# A helical minibinder against RuvA

The target is RuvA from Petrotogaceae, a subunit of the complex that drives branch migration of Holliday junctions in DNA. The binding site is a mostly helical surface that mixes charged and nonpolar side chains.

Target sequence: MLKKIRGKIVSIGEENISIEVGPFTLEAFPSFRILKDLETEQEYNFEASFEMSEWNMALYVFKDIDERNVFESLKKVSKIGPKTAARIVRSTDAEAISAMIGSGDISGLSKLPGIGKKTAERIASELKGKFEGIEIKNDLSDAIEALEALGYERFKIMRFLKNNDVSNMPVEEIIKIGLAKLSKK

Starting binder: SDEIYELLREIVREVQEANDEGLEKAVRILLRYIKRKSAGNPAETIKSLRELLEIVRMYIEIKEAERQ

Below, residues numbered up to 68 belong to the binder, and higher numbers to the target. The binder's helix 2 runs past acidic Asp139, Asp142 and Glu145 and nonpolar Ala146, Ala149 and Leu150. Helix 3 lies along Glu172, Ile175, Lys176 and Leu179.

Every structure and outcome here is computed, and none is measured. Each step is compared with the working design, the best one so far.

## Helix 3 beside Lys176

Step 1 changes Glu21 to Pro and Met58 to Gln, and predicted affinity rises. Met58 rests against Lys176 and Leu179; glutamine keeps the Leu179 contact and hydrogen-bonds to the Lys176 backbone. Tyr59 also reaches Leu179. The new bond is a plausible cause, though Pro21, which makes no lasting target contact, may contribute. Both mutations enter the working design.

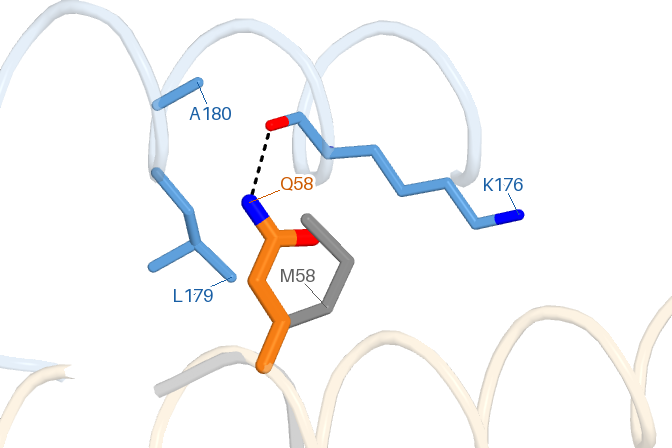
Met58 to Gln near Lys176 and Leu179, with the old side chain gray, the new one orange and target residues blue. These views use one predicted model apiece and draw its polar contacts as dashes; the text counts only contacts that most of the models share.

Step 2 combines Lys25 to Glu, Ile34 to Arg, Glu51 to Gly and Gln58 to Met. The variant is predicted to bind worse. Glycine gives up the salt bridge to Lys176, methionine cannot make the backbone hydrogen bond, and Tyr33 loses Glu172. These polar losses probably matter, as Glu25 still meets Ala149 and position 34 had little contact to lose.

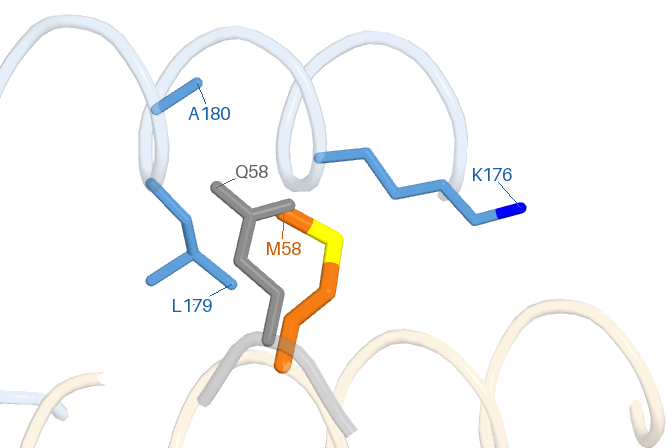
Gln58 to Met beside Lys176 and Leu179.

In step 3, Ile55 to Asp and Gln58 to Phe are expected to hurt badly. No reliable binding arrangement emerges, so only the old contacts offer clues. Ile55 sits against Glu172, Ile175 and Lys176, where aspartate would likely bury a charge near another acid.

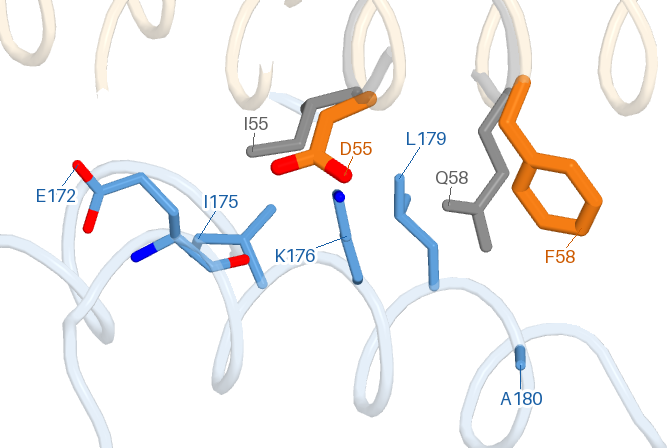
Ile55 to Asp and Gln58 to Phe, overlaid on the earlier pose near Ile175, Lys176 and Leu179.

## The polar edge around Glu172

Step 4 brings Lys25 to Glu, Ser48 to Ala, Glu51 to Gly and Tyr59 to Phe, and predicted affinity falls. Phe59 preserves the contacts with Leu150 and Leu179. However, the Glu51 salt bridge disappears, Ser48 and Tyr33 no longer hydrogen-bond to Glu172, and Arg32 loses Asp142. The thinner polar network may explain the drop.

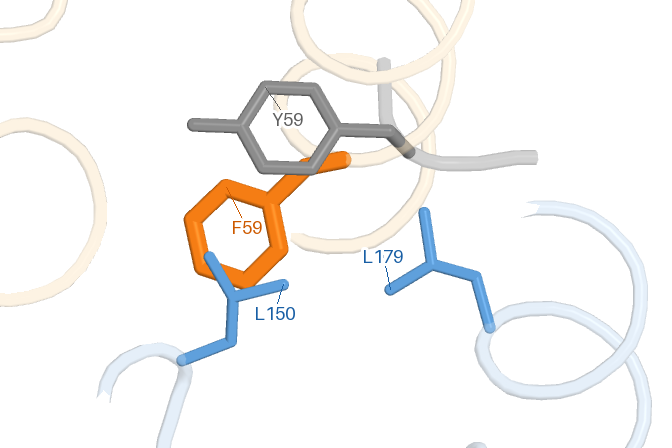
Tyr59 to Phe against Leu150 and Leu179.

With Ser48 to Asn and Glu54 to Trp, step 5 is predicted to bind far worse. The complex cannot be modelled with confidence. Tryptophan cannot replace the Glu54 salt bridge to Lys176, and asparagine may not reproduce serine's bond to Glu172.

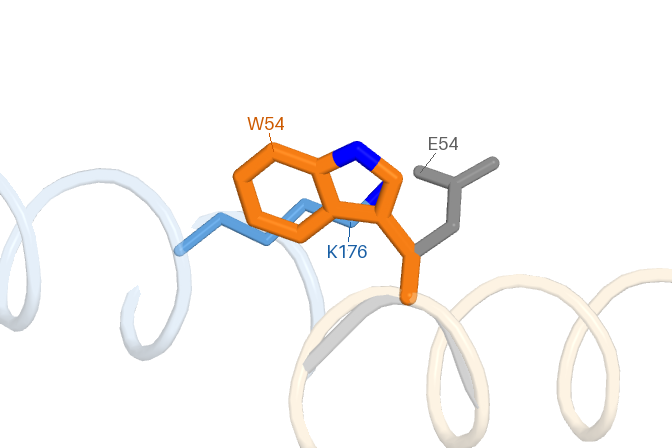
Glu54 to Trp, overlaid on the earlier pose beside Lys176.

Step 6 makes Leu30 to Ile and Glu51 to Tyr, and predicted affinity falls steeply. Position 30 trades Ala146 for Ile175, and Tyr33 loses Glu172. Tyr51 still touches Glu172 and Lys176 but forms no salt bridge, suggesting that bulk cannot substitute for charge here.

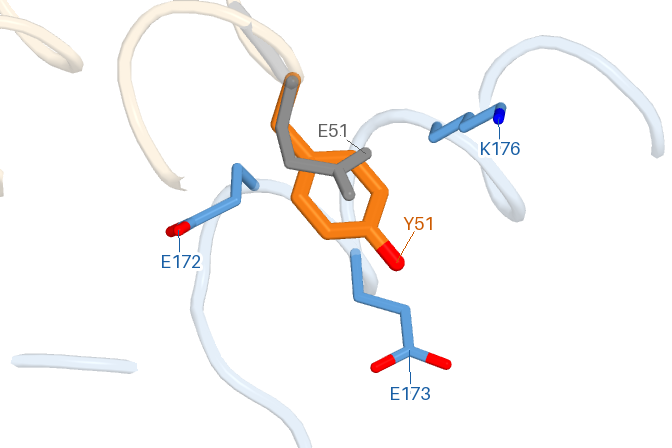
Glu51 to Tyr near Glu172 and Lys176, with the old binder overlaid on the new pose.

## Helix 2 and the flanks of helix 3

Step 7 changes Gly22 to Lys, Lys25 to Ala, Tyr33 to Ile and Ile34 to Ser, which together are expected to hurt. Lys22 reaches Leu150 and Gly151, but Ala25 only grazes Ala149 and Ser34 stays clear of the target. Ile33 touches Asp142 alone, abandoning Asp139, Val171 and the hydrogen bond to Glu172. Leu23, Ala26 and Ile29 also shed contacts, so helix 2 seems less well seated.

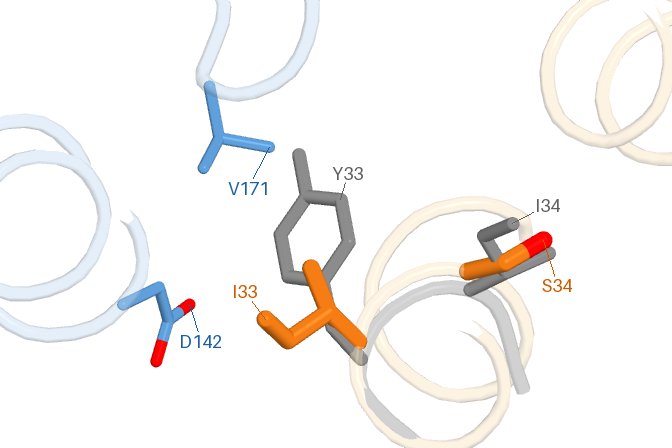
Tyr33 to Ile and Ile34 to Ser near Asp142 and Val171, with the old binder overlaid on the new pose.

Predicted affinity falls sharply in step 8, with Leu23 to Phe and Glu51 to Ala. The larger ring makes less contact with Leu150 than leucine did, and Ala51 loses Lys176 entirely. Either loss could be responsible.

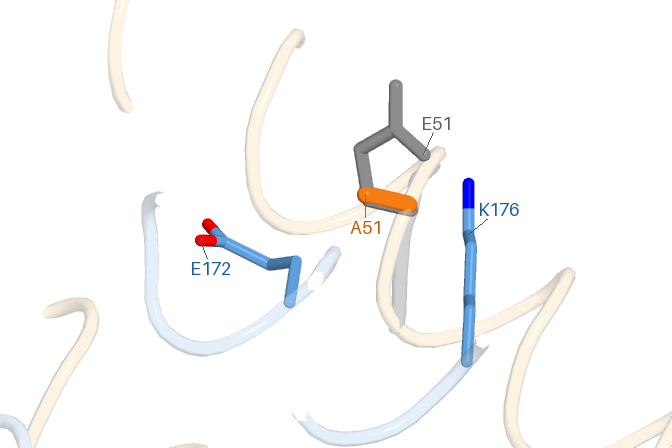
Glu51 to Ala near Glu172 and Lys176, with the old binder overlaid on the new pose.

Step 9 joins Lys25 to Gly, Glu51 to Asp, Glu54 to Val and Tyr59 to Met. It is predicted to bind much worse, with no dependable placement on the target. Valine removes an acidic partner of Lys176, and glycine may destabilize helix 2, but the four effects cannot be separated.

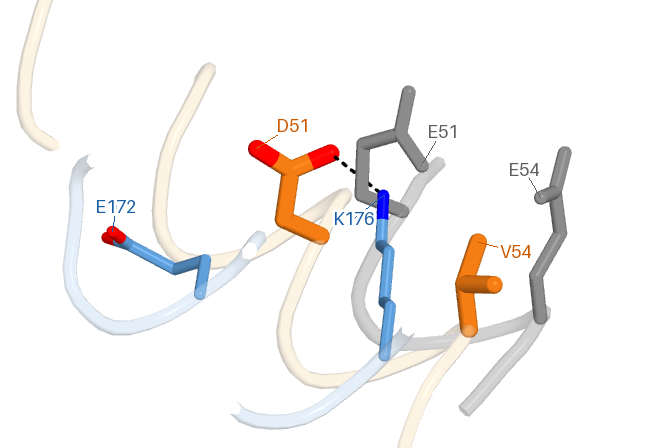
Glu51 to Asp and Glu54 to Val near Glu172 and Lys176.

Step 10 makes Ala26 to Val, Tyr33 to Trp, Ile55 to Asp and Gln58 to Trp, and is expected to hurt severely. The binder's position becomes uncertain. Aspartate again replaces the nonpolar Ile55, while larger side chains elsewhere may crowd the interface.

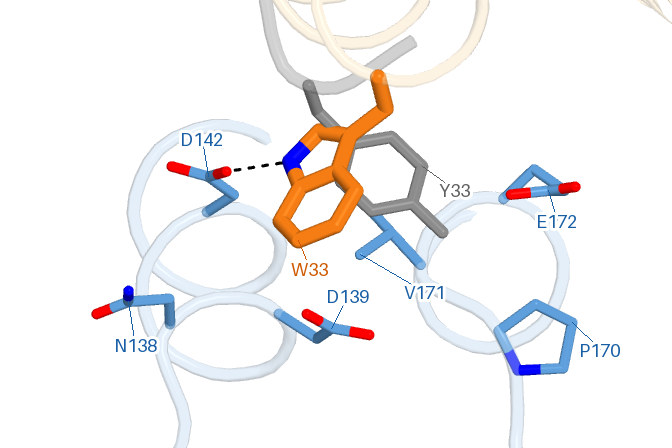
Tyr33 to Trp among Asp139, Asp142, Val171 and Glu172.

For step 11, Ala26 to Ser, Leu30 to Phe, Ile34 to Val and Ile55 to Leu bring a large fall in predicted affinity. No trustworthy complex results, leaving the cause unclear. Ala26 and Leu30 both meet Ala146 in the working design, so added polarity or bulk may fit poorly there.

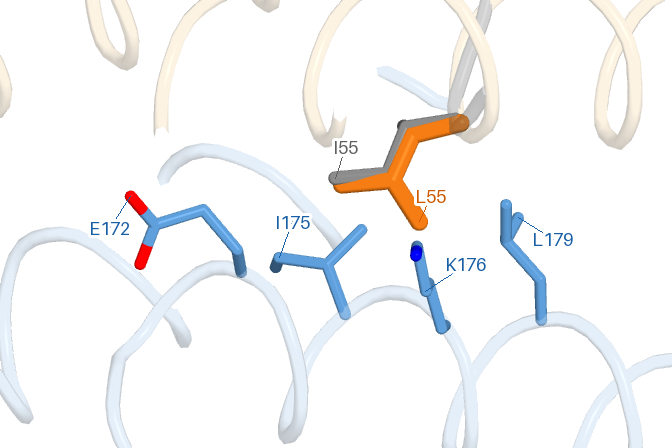
Ile55 to Leu, overlaid on the earlier pose near Glu172, Ile175 and Lys176.

Step 12 combines Gly22 to Glu, Ile29 to Lys, Tyr33 to Asn and Gln58 to Met, and is predicted to bind far worse. Its docking is too uncertain to read new contacts. Losing the fit of Ile29 across Asp142, Glu145 and Ala146 could contribute, as could losing the Gln58 hydrogen bond.

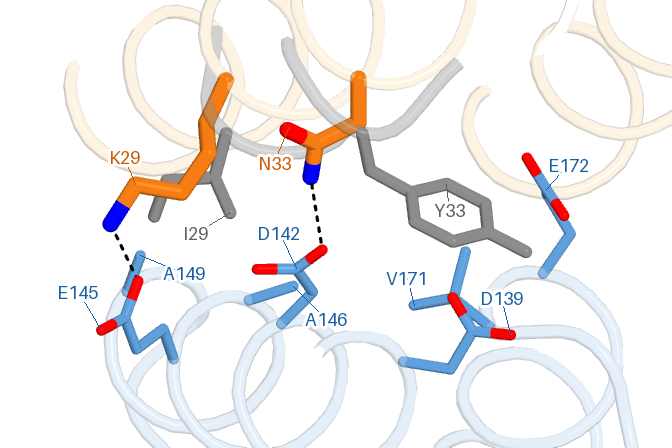
Tyr33 to Asn and Ile29 to Lys near Asp139, Asp142, Glu145 and Ala146.

Step 13 combines Val12 to Gln, Lys25 to Arg, Tyr33 to Asn and Tyr59 to Phe, and is predicted to bind better. Asn33 gives up Glu172 but hydrogen-bonds to Asp139 and Asp142 while keeping Val171. Arg25 forms a salt bridge with Glu145, as does Lys37 with Glu172. These gains apparently outweigh the lost links from Arg36 to Asp139 and Ser48 to Glu172. Phe59 keeps its leucine neighbors, and Gln12 lies off the interface. Asn33 is therefore unlikely to be the sole culprit in step 12. All four mutations carry forward.

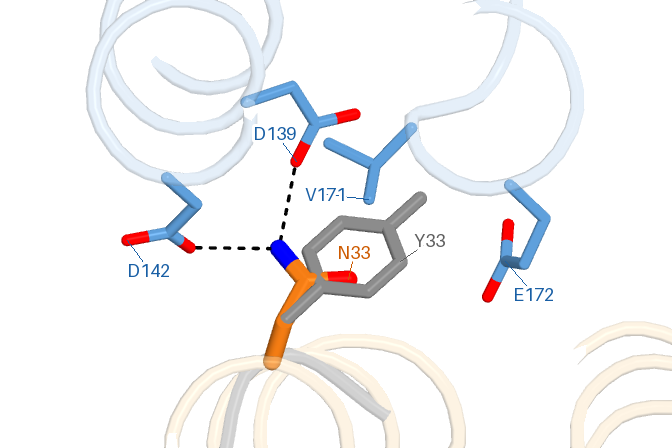
Tyr33 to Asn near Asp139, Asp142 and Val171, with the old binder overlaid on the new pose.

## From Leu150 back to Glu172

Arg32 to Asn and Phe59 to Met, in step 14, are expected to hurt. Position 32 loses a faint contact with Glu145, while Met59 still meets Leu150 and Leu179. Lys63 gains a bond to the Leu150 backbone, but Glu51, Glu54 and Gln58 each lose an interaction with Lys176, and Glu51 sits close to the like-charged Glu172. A shift of helix 3 may be the cause.

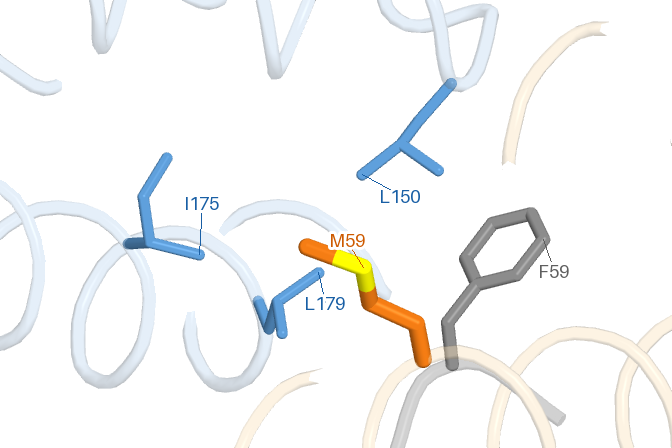
Phe59 to Met beside Leu150, Ile175 and Leu179.

Step 15 makes Arg9 to Ala, Ile34 to Asn, Ser48 to Ala and Leu52 to His, and predicted affinity rises. Leu52 had no lasting target contact, whereas histidine lies against Glu172 and hydrogen-bonds to it. That is the likeliest source of the gain, though it is not isolated. Ser48 had already lost its bond, and positions 9 and 34 make little or no contact. Elsewhere, Lys37 gains Asp139 and Leu30 leaves Ala146. All four mutations join the working design.

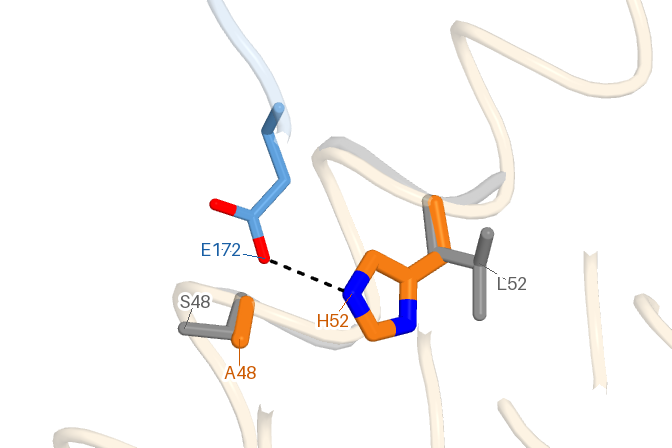
Leu52 to His and Ser48 to Ala beside Glu172, with the old binder overlaid on the new pose.

Step 16, Asp20 to Asn with Glu51 to Asp, leaves predicted affinity about the same. Position 20 stays off the interface. Asp51 keeps the Lys176 salt bridge despite lying near Glu172, suggesting that either acid can serve. The working design is unchanged.

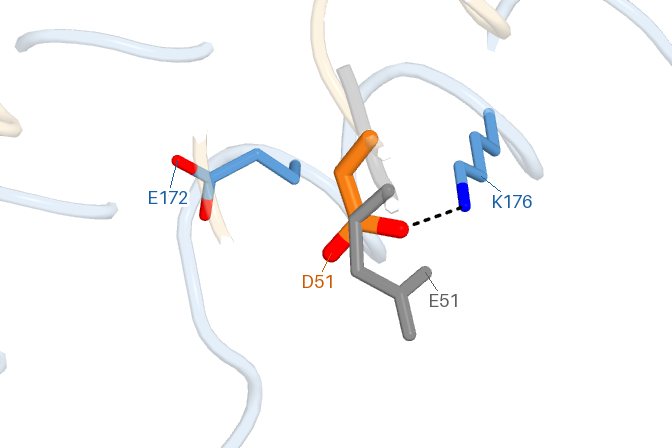
Glu51 to Asp near Glu172 and Lys176.

## The interface as a whole

The best design carries the mutations of steps 1, 13 and 15, and is predicted to bind far better than the starting binder.

Final binder: SDEIYELLAEIQREVQEANDPGLERAVRILLRNNKRKSAGNPAETIKALREHLEIVRQFIEIKEAERQ

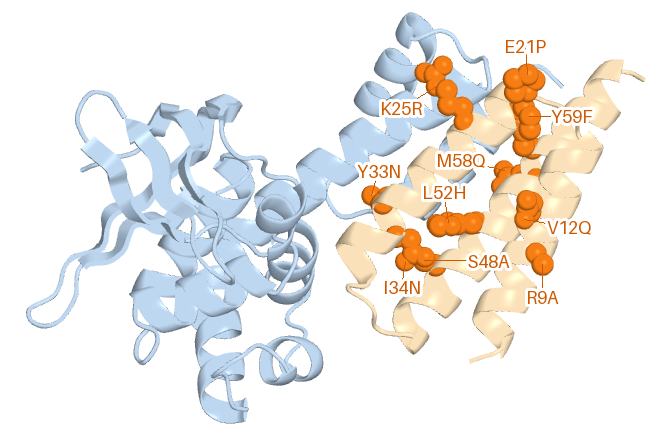
The final complex, with the target pale blue, the binder pale orange and side chains that differ from the start as orange spheres.

The predictions favor a nonpolar center bordered by matched polar groups, although mutations always came in sets, so individual roles are inferred. The center uses Leu23, a small Ala26, Ile29, Leu30, Ile55, aromatic Phe59 and Ile62 to cover the target's Ala146, Leu150, Val171, Ile175 and Leu179.

The target's acids suit bases and hydrogen-bond donors: Arg32, Asn33, Arg36 and Lys37 along Asp139, Asp142 and Glu145, with Lys37 and His52 at Glu172. Arg25 rests on Ala149, though its salt bridge is absent from the final model. Lys176 is best served by acids at binder positions 51 and 54, with Gln58 bonding to its backbone.

The predictions argue against removing either acid, putting a charge at position 29 or 55, or placing bulky rings at positions 23, 30 or 58.